# Side-chain changes in a minibinder for a Paenibacillaceae HEAT repeat protein

The starting design is a helical minibinder of 91 residues that rests mainly through its third helix against a HEAT repeat protein from Paenibacillaceae, possibly a single domain of it. All structures and binding effects described here are inferred by computation rather than observed.

Target: MSGTADLDFELKMCGKKVYVTYFELWDKPGFNDRPVREQMRQTGKDEGGIRMCIQAARRIAESGLQREALKVIANSPRVDPAARDKARVLLRS

Starting design: MLSNEELKEKILELAEKKDYEKLFELFKKEFGVELKEDLPYYLLRYFFGDPDDEEDEAYKEVAKLIKEGFKNGEDPRDVVEKAVELILKNQ

Co-folded model of the target and the binder:
């Protein structure tokens, strides 16, 4: 089906570290994006980049791939070690 | 649906033809892009993004060009064109 979420593509758009950093704010389908948008603005990220990350996280959640995303990140040897460790903690939940 | 290789070829074809309306429609259809002004960010991440790197490092210079172009009141079409040309040069 055209437009079906490709997890590797979505993690590329969002960034693996970014996805895990804000996981608790965008892991549920239908999440409210205002809180995560405000936190991302405080890091100096521009609005276009913020929208792109949020849209990717939303597509992951709507496709039910949140846990698969965490597994990919947990097994990514070059990703920031703190992000990898957090992904492993979240998977144990 | 298009394979990843077929999709990349179509994106490059449309970018070389400077058919930014069709390029936007392709990204809208395939990736859910909602705003035409965000297309340069998606193109930047599509061609230069490395999900394993520190976020945003790969595209800072191109993103600055895009941001300043819009801030300076440049025609959005011209800003998209410059971003696409820079992205393609670094392929």
């Amino acid at each position: 089906m055209s437009g079906t979420a490709d997890l590797d593509f979505e993690l590329k758009m969002c960034g693996k570290k970014v996805y895990v950093t804000y996981f608790e704010l965008w892991d549920k389908p239908g999440f409210n994006d205002r809180p995560v948008r405000e936190q991302m603005r405080q890091t100096g990220k521009d609005e276009g980049g913020i929208r792109m990350c949020i849209q990717a996280a939303r597509r992951i959640a709507e496709s039910g791939l949140q846990r698969e995303a965490l597994k990919v990140i947990a097994n990514s040897p070059r990703v920031d070690p703190a992000a990898r460790d957090k992904a492993r903690v979240l998977l144990r939940s | 649906m298009l394979s990843n290789e077929e999709l990349k070829e179509k994106i490059l074809e449309l970018a070389e033809k400077k058919d930014y309306e069709k390029l936007f429609e392709l990204f809208k259809k395939e990736f859910g892009v909602e705003l035409k002004e965000d297309l340069p960010y998606y193109l930047l991440r599509y061609f230069f993004g490395d999900p394993d790197d520190e976020e945003d490092e790969a595209y800072k210079e191109v993103a600055k060009l895009i941001k300043e172009g819009f801030k300076n009141g440049e025609d959005p079409r011209d800003v998209v064109e410059k971003a696409v040309e820079l992205i393609l040069k670094n392929q």

On that helix, binder Y41, Y42 and R45 gather around target M52, with Y42 and R45 also reaching M13. Binder F31 and Y46 lie against target F9, while binder L35 and D38 meet target R51. Each step mutates the template, meaning the best design so far, and is judged against it.

## Step 1. F31L/L35K

Binder F31, in helix 2, contacts target F9, and binder L35, in a loop, leans on target R51. F31L/L35K is predicted to reduce affinity, and the template stands. No reliable pose emerges. Leucine may cover F9 less well, or lysine may repel R51; the pair cannot be separated.

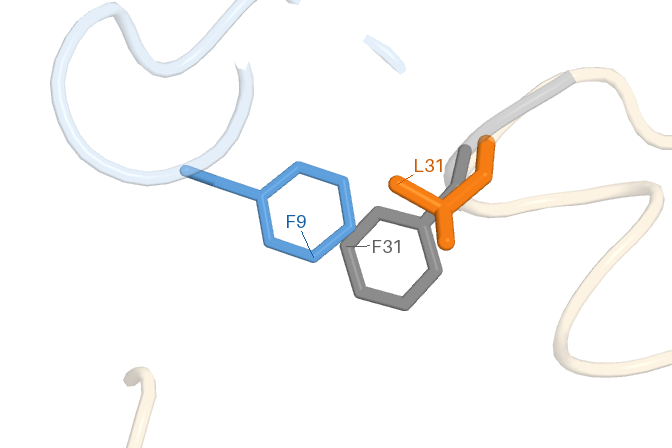
F31L near target F9, overlaid on the earlier pose, with the old side chain gray, the new one orange and target residues blue. Dashes in these pictures mark polar contacts in a single prediction; only those that persist from model to model count as bonds in the text.

## Step 2. E34K/R45E

Binder E34, in a loop, grazes target Q55, while binder R45 lies across target M13 and M52 and hydrogen-bonds to the K12 backbone. With E34K/R45E, the target is expected to find a far looser partner, so neither mutation is kept. The binder's placement becomes uncertain. Glutamate cannot donate arginine's hydrogen bond, although E34K may share the blame.

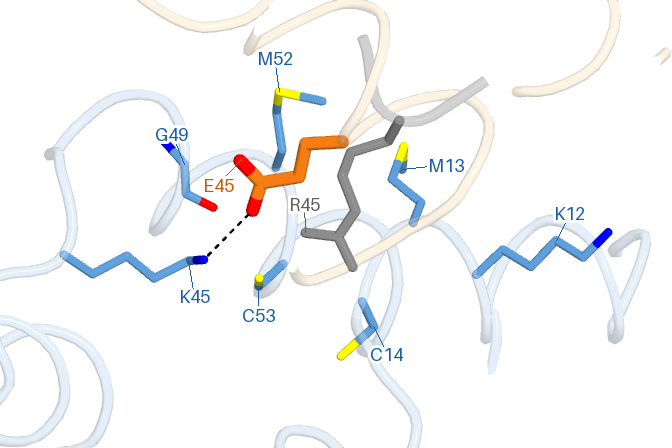
R45E among target K12, M13, K45 and M52.

## Step 3. N4K

Binder N4, in helix 1, only brushes target D6. The sequence containing N4K binds more tightly in the prediction and becomes the template. The pose shifts, and the lysine lightly touches target D6 and D8. Attraction to these acidic residues is plausible, but such faint contacts hardly explain the gain alone.

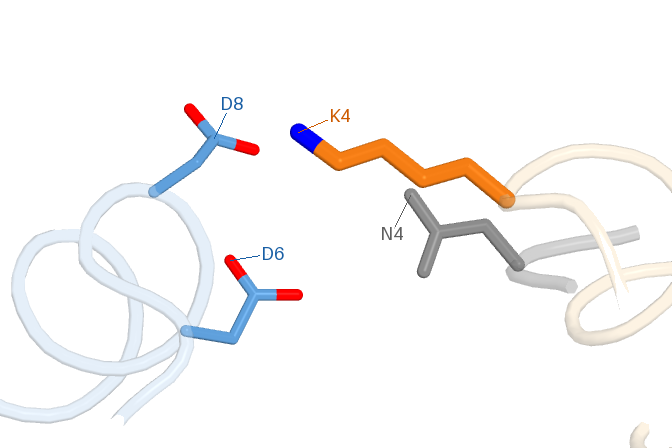
N4K beside target D6 and D8.

## Step 4. Y42D/Y46F

Binder Y42 covers target M13 and M52; binder Y46 meets target F9 and hydrogen-bonds to K12 through its own backbone. Y42D/Y46F is computed to be strongly affinity-reducing and is dropped. No convincing complex forms. Aspartate would put a charge against nonpolar methionines, a likelier cost than the lost Y46 hydroxyl, though neither change is tested alone.

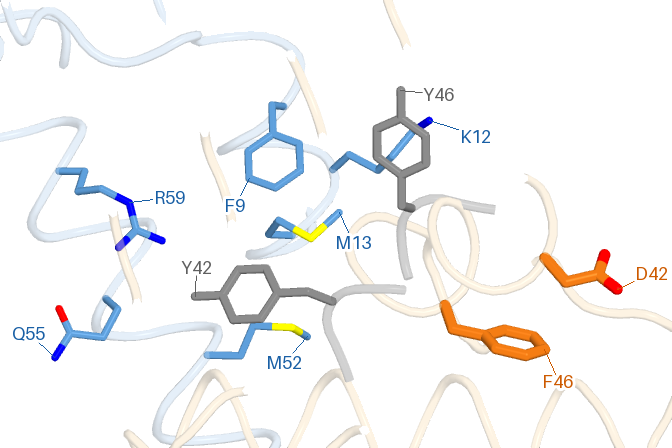
Y42D/Y46F overlaid on the earlier pose, near target F9, K12, M13 and M52.

## Step 5. F31M/D38A

In the template, binder F31 contacts target F9 and makes a backbone hydrogen bond to R59, while binder D38 forms a salt bridge with target R51. F31M/D38A should make a much looser partner, according to the prediction, and is discarded. The pose is unresolved. Losing the aromatic ring, the charge pair or both could be responsible.

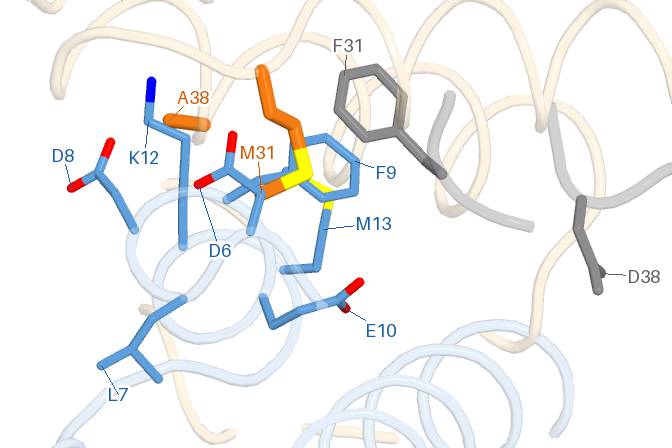
F31M/D38A overlaid on the earlier pose, with target F9, K12 and M13 among the residues drawn.

## Step 6. F31V

Here only binder F31, the neighbor of target F9, changes. The F31V sequence binds far more loosely in the model, so phenylalanine stays. Again there is no dependable pose. Short, branched valine probably cannot fill the ring's space, consistent with the losses when leucine or methionine appears here alongside another mutation.

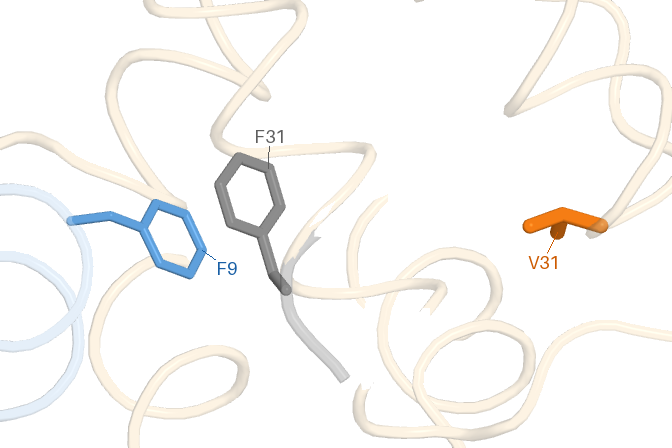
F31V overlaid on the earlier pose beside target F9.

## Step 7. Y41T

Binder Y41 hydrogen-bonds to target D46 and lies along D46, G48, G49 and M52. The predicted effect of Y41T is a large loss of affinity, and the template is retained. The binder cannot be placed with confidence. Glycines leave room for a flat ring to approach the target backbone, and threonine is probably too short to span that surface.

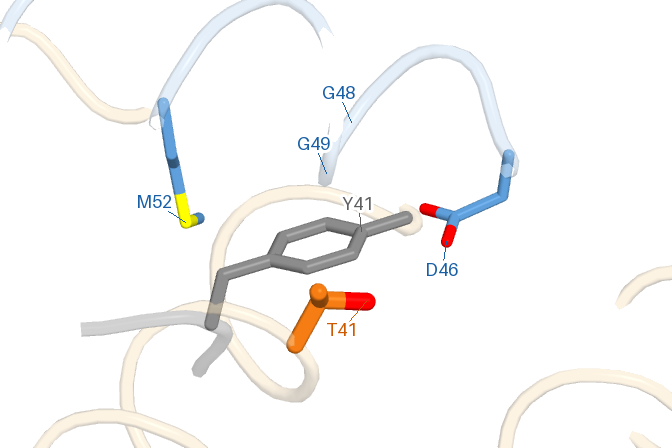
Y41T facing target D46, G48, G49 and M52.

## Step 8. D38Q

Binder D38, in helix 3, pairs with target R51. Given D38Q, the target is predicted to meet a far looser partner, so aspartate remains. Glutamine finds no stable contact, and the pose shifts. Binder K4 gains target F9 and a salt bridge to E10, and binder Y42 reaches target G48. However, binder F31 leaves target F9, and binder Y41 loses target G48 and its hydrogen bond to D46. The charge pair thus appears to hold the wider interface in register.

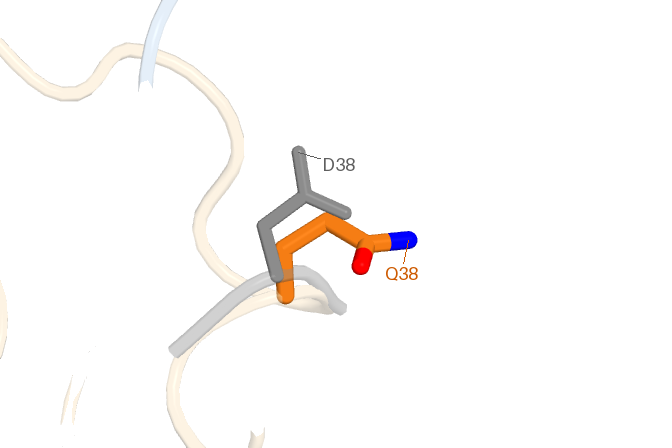
D38Q with the old binder overlaid on the new pose and no target residue near enough to draw.

## Step 9. A63V

Binder A63, in helix 4, makes glancing contact with target D46. The sequence containing A63V is modelled as binding more loosely and is set aside. Valine has no persistent target contact. Its branching may suit the helix less well, but the contacts offer little explanation.

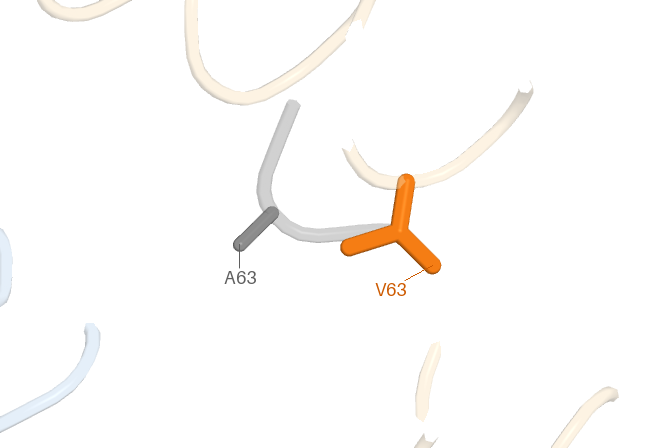
A63V with the old binder overlaid on the new pose and no target residue within drawing range.

## Step 10. R45Y

Binder R45 combines contact with target M13 and M52 with a hydrogen bond to the K12 backbone. R45Y is predicted to reduce affinity sharply and is not adopted. Tyrosine keeps both methionine contacts but lacks the hydrogen bond. As with glutamate in step 2, the missing feature may be a long, flexible donor that reaches the backbone.

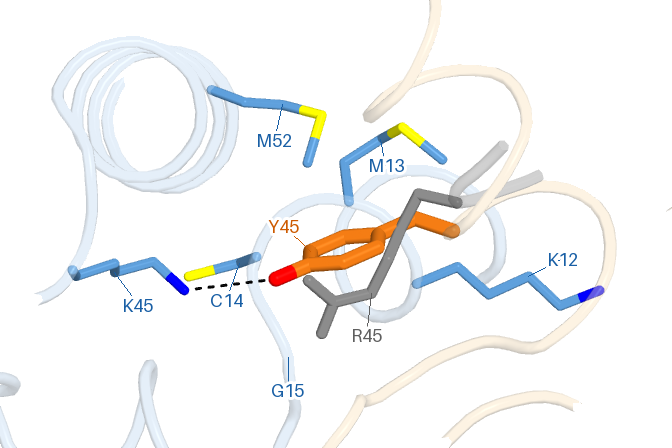
R45Y beside target K12, M13 and M52.

## Step 11. E37K

In the template, binder E37, in helix 3, also forms a salt bridge with target R51. With E37K, the modelled binder becomes a much looser partner, and glutamate is kept. No trustworthy pose results. Reversing the charge presumably turns attraction to R51 into repulsion.

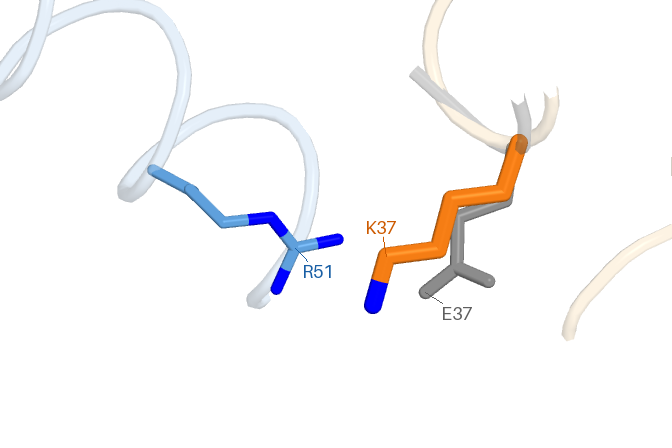
E37K overlaid on the earlier pose next to target R51.

## Step 12. E37D/K67M

Binder E37 pairs with target R51, and binder K67, in helix 4, rests against target D46. The E37D/K67M sequence is expected to bind far more loosely, leaving the template in place. Its docking is uncertain. Aspartate keeps the charge but may fall short of R51; the contribution of K67M is unknown.

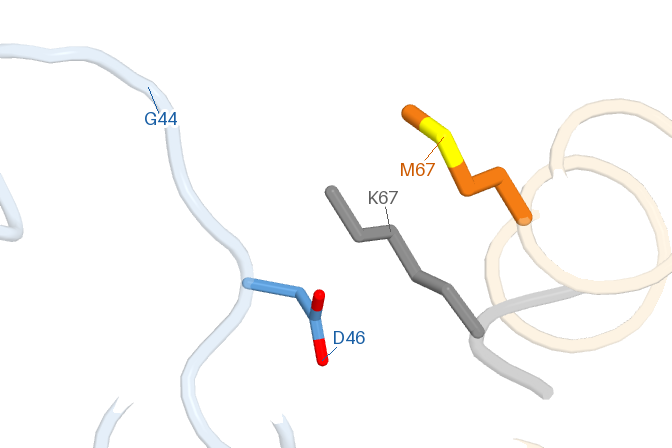
K67M near target G44 and D46.

## Step 13. Y41D

Binder Y41 spans the target's glycine patch between D46 and M52. Y41D is computed to lower affinity greatly and is rejected. Aspartate retains only M52. In a shifted pose, binder Y42 hydrogen-bonds to target Q55, and binder D53 reaches target G15 and the K17 backbone, without making up the loss. Like threonine, aspartate probably lacks the ring's reach, and it may also repel D46.

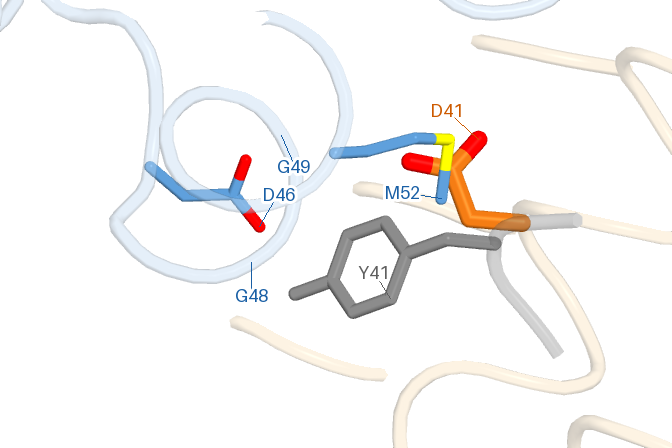
Y41D opposite target D46, G48, G49 and M52.

## Step 14. D56Y

Binder D56 sits in a loop without lasting target contact. D56Y is predicted to give the target a far looser partner and is not carried forward. No well-defined pose remains. Direct contacts do not explain this, though aspartate may help shape the loop.

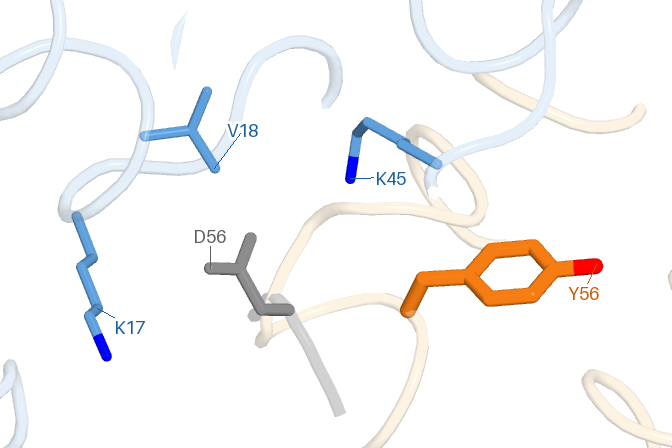
D56Y overlaid on the earlier pose, near target K17, V18 and K45.

## Step 15. D53E/R77Y

Binder D53, in the same loop, just reaches target R78; binder R77, in helix 5, has no regular target contact. The sequence containing D53E/R77Y binds far more tightly in the prediction and becomes the template. Binder E53 nestles against target K16, R78 and V79, forming a salt bridge with K16 and a hydrogen bond from its own backbone to R78. Binder D38 also gains packing against target R51, while binder Y77 stays off the interface. Glutamate's extra reach into a basic patch is a plausible cause, but neither mutation is isolated.

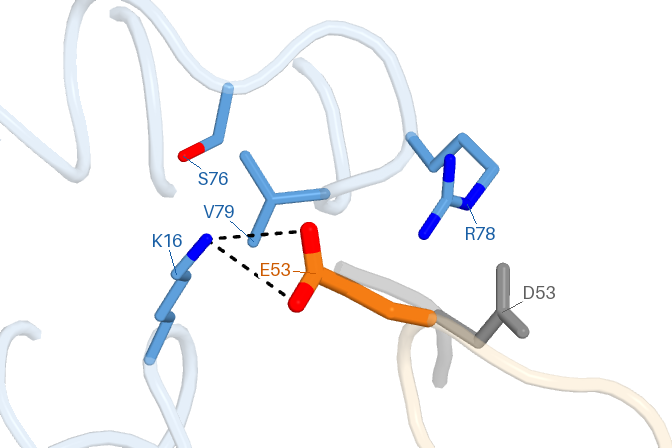
D53E among target K16, S76, R78 and V79.

## Step 16. K36L/K67E

Binder K36, in helix 3, has no consistent target contact, and binder K67 now skims target G44 and D46. K36L/K67E is predicted to be roughly affinity-neutral, so the template is unchanged. Binder L36 remains unengaged, while binder E67 lies against target D46 despite their like charges. Added contact may offset repulsion, or this edge may simply be tolerant.

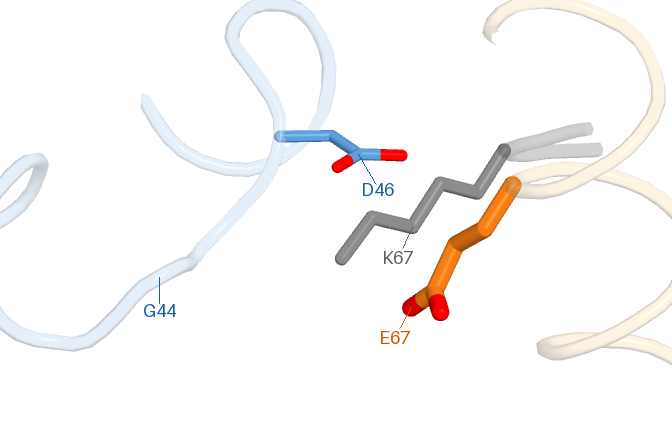
K67E beside target G44 and D46.

## The resulting design and the target's preferences

The best design carries N4K/D53E/R77Y. It is predicted to bind far better than the start, with a confidently modelled interface.

Final design: MLSKEELKEKILELAEKKDYEKLFELFKKEFGVELKEDLPYYLLRYFFGDPDEEEDEAYKEVAKLIKEGFKNGEDPYDVVEKAVELILKNQ

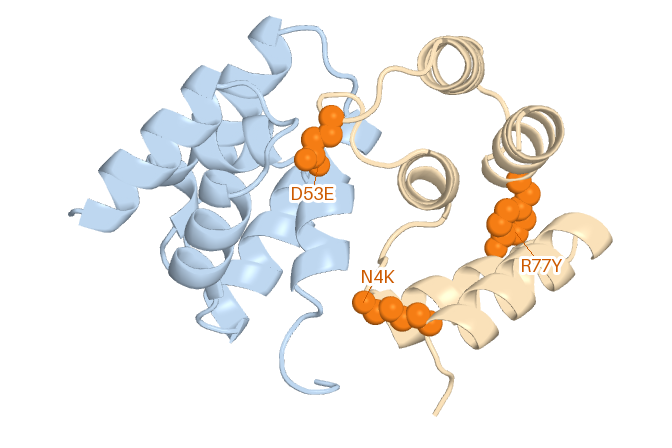
The final complex, with the target pale blue, the binder pale orange and side chains that differ from the start as orange spheres.

The predictions favor large side chains at the center: binder Y41 over target G48 and G49 and bonded to D46, binder R45 across target M13 and M52 and bonded to the nearby backbone, and binder F31 against target F9. Binder Y42 also covers the methionines, though it is changed only in a pair.

Around this core, they favor complementary charge. Acidic binder residues 37 and 38 suit target R51, and lysine at binder position 4 is preferred to asparagine near target D6 and D8. The binder loop containing D50, D52, E53 and E54 meets target K16, K17 and R78, with E53 favored in combination with Y77.

The changes to avoid, on these predictions, are shrinking the central aromatics, replacing binder R45, and neutralizing or reversing the acids facing target R51. Bulkier residues at binder positions 56 and 63 also fare worse, so having little contact with the target does not make a position free to change.